# Reading a nanobody interface, swap by swap

The surface this nanobody covers is part acidic and part greasy: a strand running into a short helix rich in carboxylates, flanked by loops carrying hydrophobic side chains. It belongs to a DUF2958 domain-containing protein from Verrucomicrobiaceae.

Target: MPLIPEHLRRELVLNYRITDVAPHAEVATPDHRPEVRLFTPNANAVWLLTELNPDTNVAFGLGDLGVGSPELGYIDLDELEALAAVEGFEIEVDLEFDTMRRLSEWAERARVAGRIEDW

Starting nanobody: DVQLVESGGGLVQPGGSLRLSCAASGRTSEVPRMGWFRQAPGKEREFVVAISLTGRINDAVSLEGRFTISRDNAKNTVYLQINSLRPEDTAVYYCASGFNVIIGGYFTTEFYQYWGQGTLVTVSS

A model of the two together, with the target as the first chain:
């Protein structure tokens, strides 16, 4: 069972393709809005995703494990999906998530707060 | 809450081999990444090797492949095989674990949420 619904996955892939072509078009790397919020209902982890490379299954976004150190980075979706399949470790997609904020704004706010907060 | 217990440390001669074990237990016994760090006297903990839930292995290049990790998921245990031991390998070896899925962070201590108490390896003639 895929963790990320197909329509949201397509949005992440579109953003990846826009980022991937930016060097060839000699434009700045985009600062996308996160399209996907994943969270653990029984733990304090949150991931905000902007991009997904469909060939490698590597996402990009902001991760917060509830230990005071939210970080931007490449996120191994194969590992995250494997983790979601572990008994007792639940990861859910926030189907109501929608934001006008860019990932960099989310990251700075999280850095100051020590966690990803709702806006 | 995950508990990690290392075992297998001891005194060995240069050129020898040693196998360390790290048993994981607790409410969430299936953790996605297991790894080994070491700390020599007066130095910071340094990364040795890690294995992910899907079996990806990343090791410290400076250790020249002398450290091999393996995992027994049925026992929630990881092993560290140390070959061709050198005096500079003398350290307390720590098992670490966590569910951080950010790529490239596996060599930093901040990446891991759970730590064992350590097991001492001494390499001396």

Residues are numbered sequentially along each chain, not by an antibody scheme. All structures and outcomes here come from computer prediction, with nothing measured in an assay.

At the start, the nanobody's CDR3 pairs its backbone with target strand residues Y74 and D76. CDR2 meets the helix around target E79, and CDR1 rests against target L83 and V86. Each trial swaps nanobody residues in the baseline, the best design so far.

## Trial 1: V31K

What does a lysine do at this CDR1 position?

Result: V31K is predicted to bind much worse. V31 has no steady contact with the target, yet the lysine variant cannot be placed reliably. Contacts don't explain this; perhaps valine supports the loop's shape.

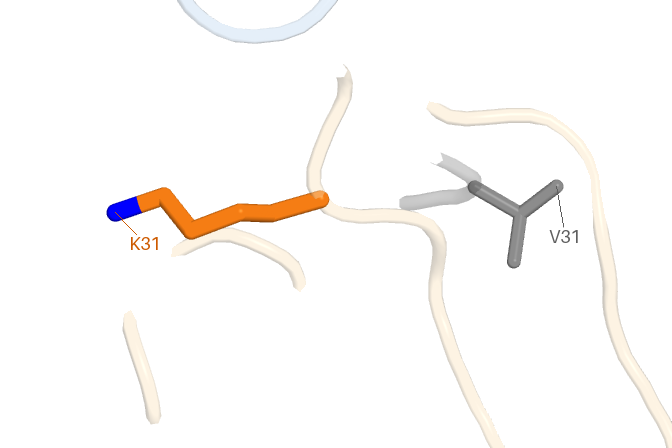
V31K laid onto the baseline's pose, with the old side chain gray and the new one orange; target residues, blue in these close-ups, are too distant to appear. Only one of the repeated predictions is pictured each time, with dashes for its possible hydrogen bonds; the text follows the consensus of the predictions, so the two can differ.

## Trial 2: I102R

What happens when a CDR3 isoleucine becomes arginine?

Result: I102R is expected to enhance affinity greatly. Isoleucine merely lies against target E71. Arginine keeps that contact and adds a salt bridge, so matching the glutamate's charge is the likely benefit. I102R enters the baseline.

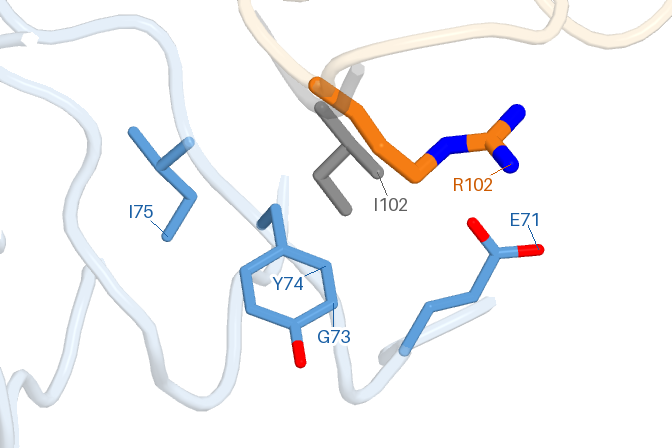
I102R with target E71, G73, Y74 and I75.

## Trial 3: V31K

How does the CDR1 lysine fare with R102 in place?

Result: Predicted binding is again sharply reduced. As before, a valine with no lasting target contact gives way to lysine, and the binding mode becomes uncertain. V31 stays.

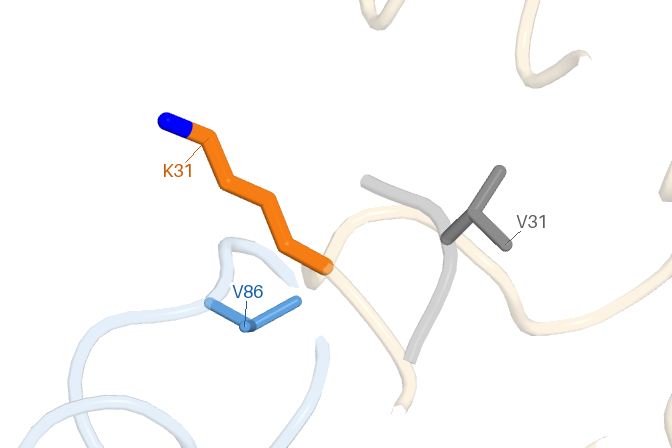
V31K laid onto the baseline's pose, near target V86.

## Trial 4: S52V

Can valine stand in for this CDR2 serine?

Result: S52V is predicted to destabilize the complex severely. Serine hydrogen-bonds to target E79, while valine can only press against it. Nearby, nanobody T54 loses its backbone hydrogen bond to E79, and L53 and F99 lose target L83, although E30 and P32 gain contacts. The carboxylate probably needs a polar partner here, and the baseline keeps serine.

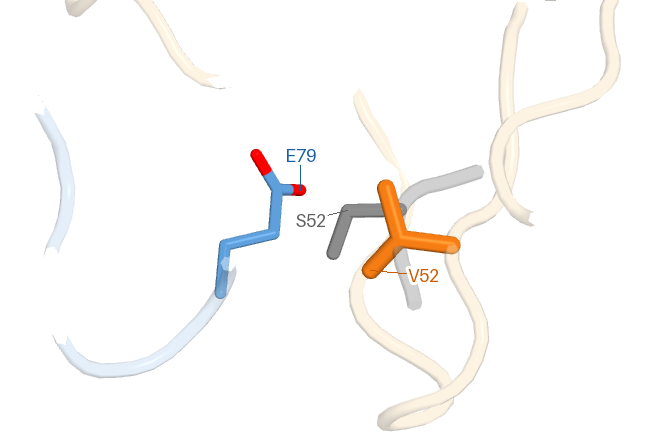
S52V beside target E79.

## Trial 5: S52N+R56A+Q113W

What comes of pairing two CDR2 swaps with a CDR3 tryptophan?

Result: The combination is predicted to bind far worse and is dropped. In the baseline, S52 hydrogen-bonds to target E79, R56 forms a salt bridge with D76, and Q113 only grazes L65 and V67. The variant has no dependable placement. Alanine cannot keep the salt bridge, but blame can't be assigned to one swap.

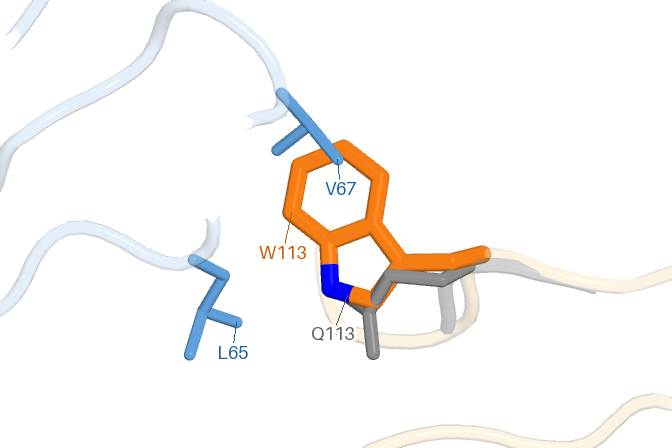
Q113W laid onto the baseline's pose, with target L65 and V67.

## Trial 6: T54V+R56M+I103Q

What if two CDR2 positions turn hydrophobic and a CDR3 position turns polar?

Result: Expected affinity falls steeply, and the baseline stands. The swaps remove T54's hydroxyl, which bonds to target E79, and R56's charge, which pairs with D76. They also put an amide where I103 nestles against target V58, Y74, I75 and D76. Any of these could matter, and the modelled complex is too uncertain to tell.

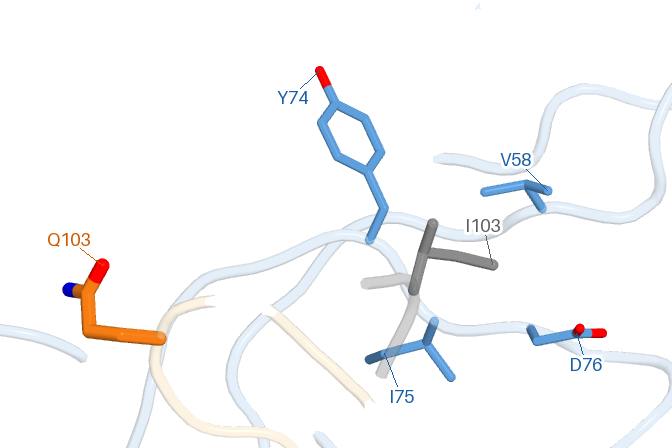
I103Q laid onto the baseline's pose, with target V58, Y74, I75 and D76.

## Trial 7: T54Y

How does an aromatic ring fare at CDR2 position 54?

Result: T54Y is predicted to bind much worse, so threonine remains. T54 sits against target E79 and hydrogen-bonds to it through both backbone and side chain. No clear binding mode emerges with tyrosine, whose rigid ring may be too bulky this close to the helix.

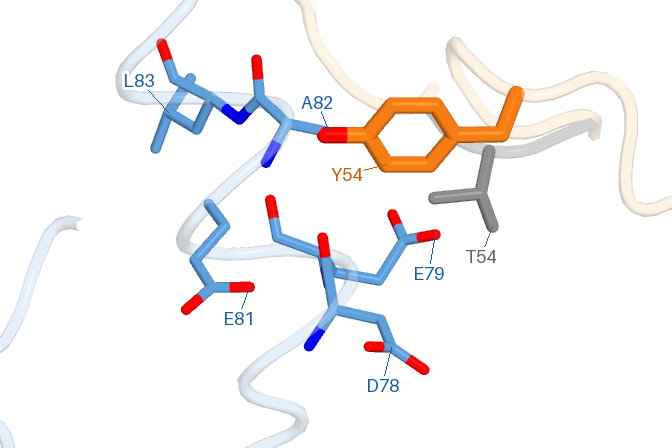
T54Y laid onto the baseline's pose, with target D78, E79, E81, A82 and L83.

## Trial 8: V101H

Can histidine take this valine's place in CDR3?

Result: V101H is predicted to destabilize the complex strongly and is set aside. V101 makes a backbone-to-backbone hydrogen bond with target D76 and tucks against E79 and L80. The variant's position is unresolved, but a larger, polar ring plausibly fits this spot poorly and disturbs the backbone pairing.

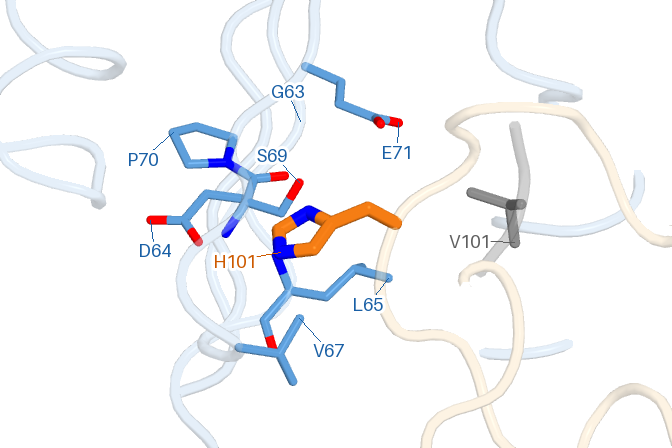
V101H laid onto the baseline's pose, with target G63, D64, L65, V67, S69, P70 and E71.

## Trial 9: R56Y

What does tyrosine do in place of the CDR2 arginine?

Result: Predicted binding is greatly reduced, and R56 stays. Arginine forms a salt bridge with target D76 that neutral tyrosine cannot make, and the variant has no trustworthy placement. All three replacements tried here remove the charge and fare badly, suggesting that it matters, though only this one is tested alone.

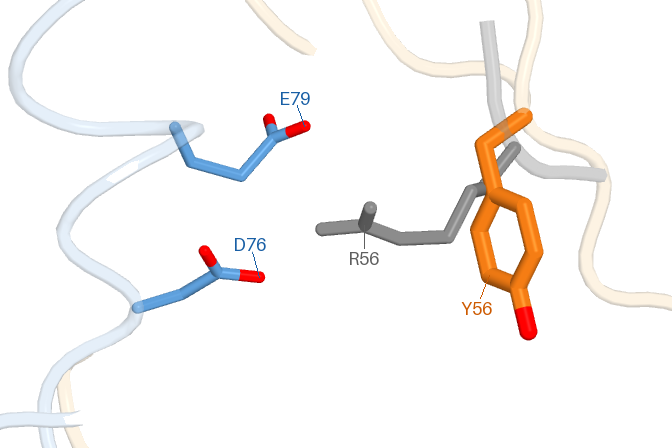
R56Y laid onto the baseline's pose, with target D76 and E79.

## Trial 10: T28D+S52R+F99Y

How does the nanobody respond to one swap in each CDR?

Result: This set is expected to reduce affinity drastically and is not kept. In the baseline, T28 brushes target V86 and E87, S52 bonds to E79, and F99 lies among L65, L83 and F89. Aspartate near a glutamate, a long arginine in a serine's space, or a hydroxyl in a greasy patch could each be costly. With no reliable structure, they can't be separated.

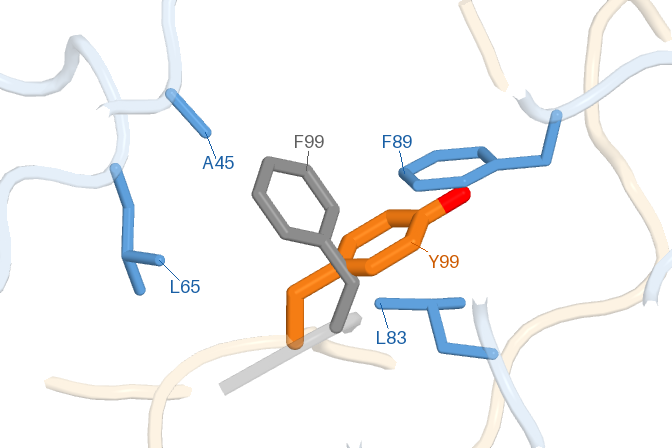
F99Y laid onto the baseline's pose, with target A45, L65, L83 and F89.

## Trial 11: T54L

What about leucine at position 54?

Result: T54L is predicted to bind better. Leucine gives up threonine's side-chain hydrogen bond to target E79 but keeps the backbone one, and its contact spreads to D78 and A82. The hydroxyl thus seems dispensable, and leucine may settle along the helix in a way tyrosine's ring cannot. T54L joins the baseline.

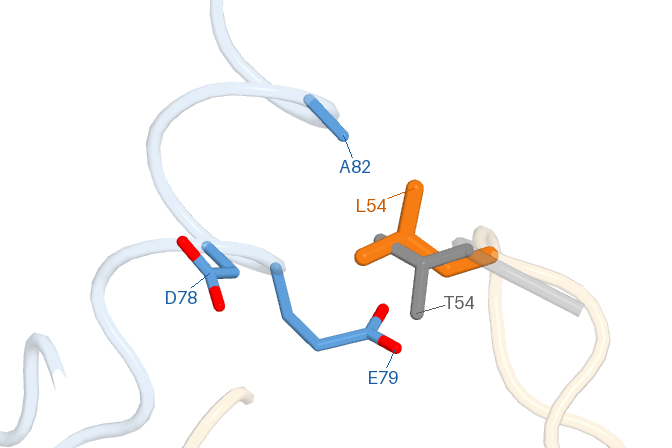
T54L with target D78, E79 and A82.

## Trial 12: T28F+G98S+N100E

What follows from a CDR1 phenylalanine plus two CDR3 swaps?

Result: Predicted binding is improved, and all three carry forward. T28 has no steady contact in this baseline, whereas F28 lies against target G88 and F89. Its neighbors engage too: nanobody R27 hydrogen-bonds to the backbone of target G88, and S29 to that of E87.

Position 98 still has no steady contact, E100 touches target L65 as N100 did, and nanobody F99 loses L65. The new contacts point toward CDR1, but no swap is isolated.

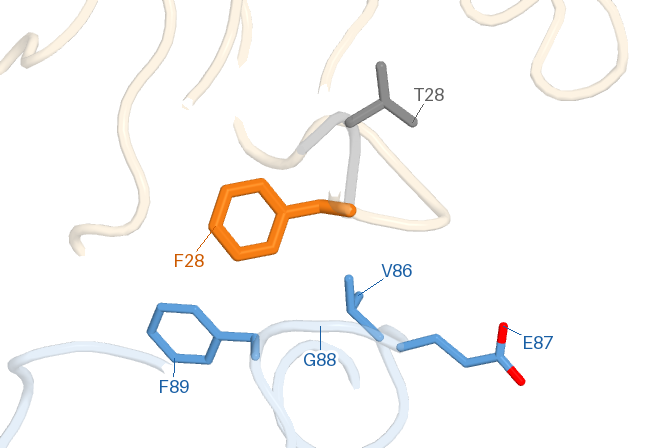
T28F with target V86, E87, G88 and F89.

## Trial 13: R27S+F28S+L53V

What happens with smaller side chains in CDR1 and CDR2?

Result: The trio is predicted to bind far worse and is discarded. S27 lacks R27's hydrogen bonds to the backbone of target N42 and G88. S28 only skims E87 where F28 covered G88 and F89, and nanobody S29 loses its bonds to E87. V53 still touches target A82 but loses L83 and the backbone bond to E79. Nanobody F111 gains contact with target E71, apparently too little to offset losses in two loops.

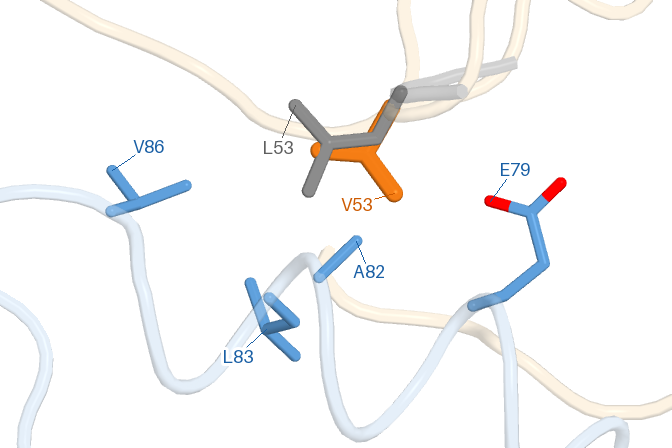
L53V with target E79, A82, L83 and V86.

## Trial 14: L53Y

How does position 53 take a larger side chain?

Result: L53Y is expected to reduce affinity sharply, so leucine stays. Tyrosine keeps the backbone bond to target E79 and the contact with A82, but loses L83. CDR1 changes too: V31 now meets target L83 and V86, while R27 loses its bonds to N42 and G88, and S29 its backbone pairing with E87. The ring may be nudging that loop out of position.

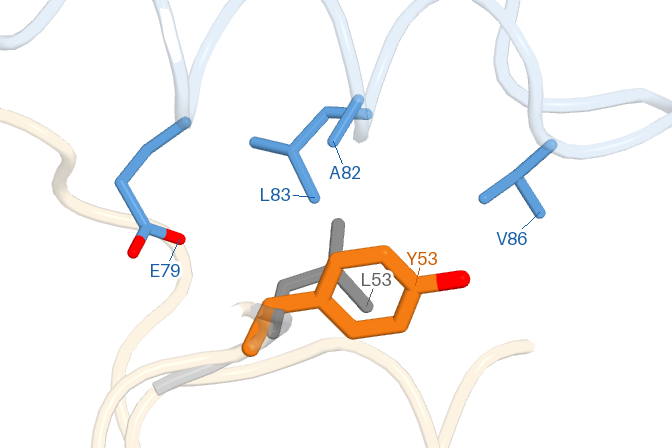
L53Y with target E79, A82, L83 and V86.

## Trial 15: Y106F

Does this CDR3 tyrosine's hydroxyl matter?

Result: Predicted binding is essentially unchanged. Neither ring makes steady contact with the target, which probably explains the indifference. Nanobody P32 picks up target L83 to no evident benefit, and the baseline keeps Y106.

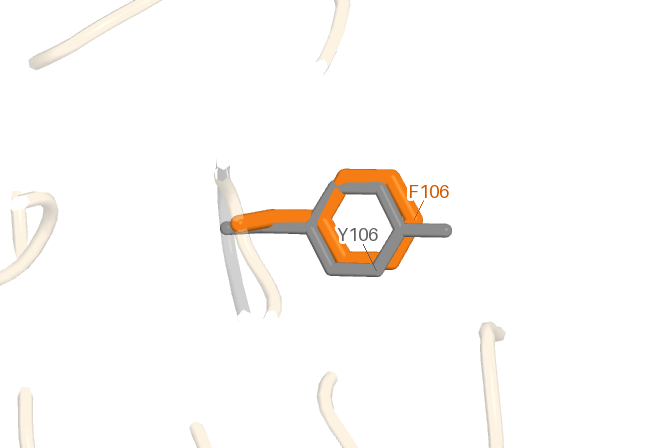
Y106F, with no target residue close enough to draw.

## Trial 16: S52N

What does asparagine at position 52 do on its own?

Result: S52N is predicted to bind about as well as the baseline, which keeps serine. Unlike valine, asparagine preserves the hydrogen bond to target E79. Nanobody R33 gains a salt bridge to E79 as R56 loses one, L53 and L54 lose their backbone bonds to it, and P32 gains target L83. These changes seem to cancel out.

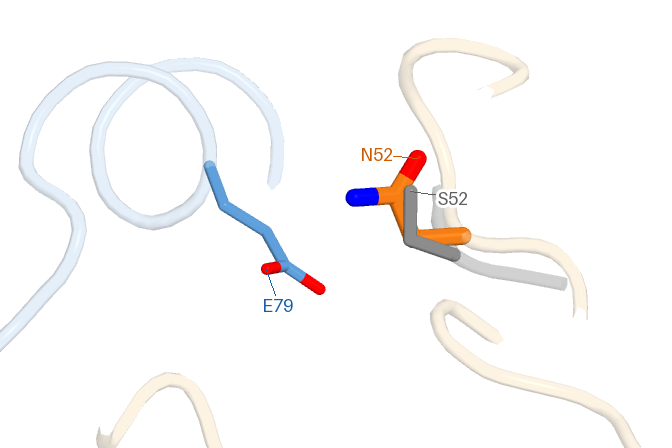
S52N beside target E79.

## Trial 17: R102Y

How does tyrosine compare with arginine at CDR3 position 102?

Result: R102Y is predicted to bind worse, and arginine stays. In this baseline, R102 rests against target E71 and G73 without a steady salt bridge. Tyrosine keeps both contacts, adds I75 and hydrogen-bonds to the backbone of G63 and E71, while nanobody F99 regains target L65. These added contacts don't explain the decline; losing a positive charge near E71 might.

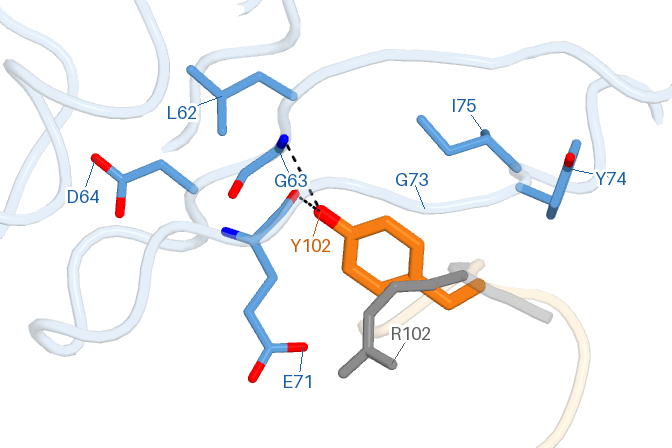
R102Y with target L62, G63, D64, E71, G73, Y74 and I75.

## What this target wants

The best design, from trial 12, carries T28F+T54L+G98S+N100E+I102R. It is predicted to bind far better than the starting nanobody, with a confidently modelled interface.

Final nanobody: DVQLVESGGGLVQPGGSLRLSCAASGRFSEVPRMGWFRQAPGKEREFVVAISLLGRINDAVSLEGRFTISRDNAKNTVYLQINSLRPEDTAVYYCASSFEVRIGGYFTTEFYQYWGQGTLVTVSS

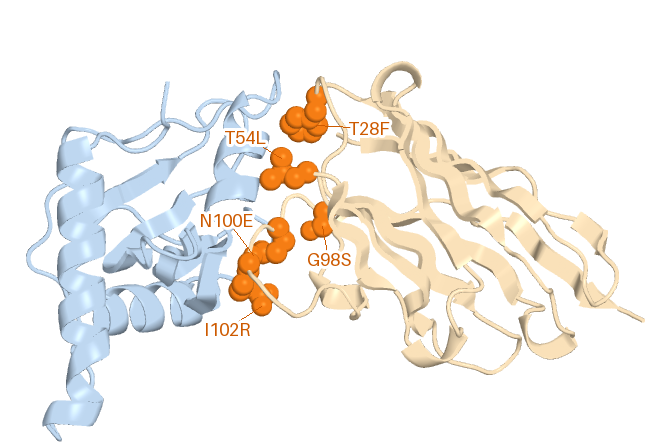
The final complex, with the target pale blue, the nanobody pale orange and side chains that differ from the start as orange spheres.

Along the target's strand, the predictions favor a CDR3 that pairs its backbone with Y74 and D76 through hydrophobic V101 and I103, with arginine at 102 near target E71. Nanobody F99 covers target L83 and F89, though it and I103 are only ever swapped in combinations.

At the helix, they favor a small hydrogen-bonding side chain at 52, serine or asparagine, for target E79. Leucines at 53 and 54 cover the helix face, and R56 pairs with target D76, D78 and E79. In CDR1, they favor R27, F28 and S29 together against the target's E87–F89 loop.

The predictions argue against lysine at nanobody position 31, valine at 52, tyrosine at 53 or 54, histidine at 101, and trading away the positive charge at 56 or 102.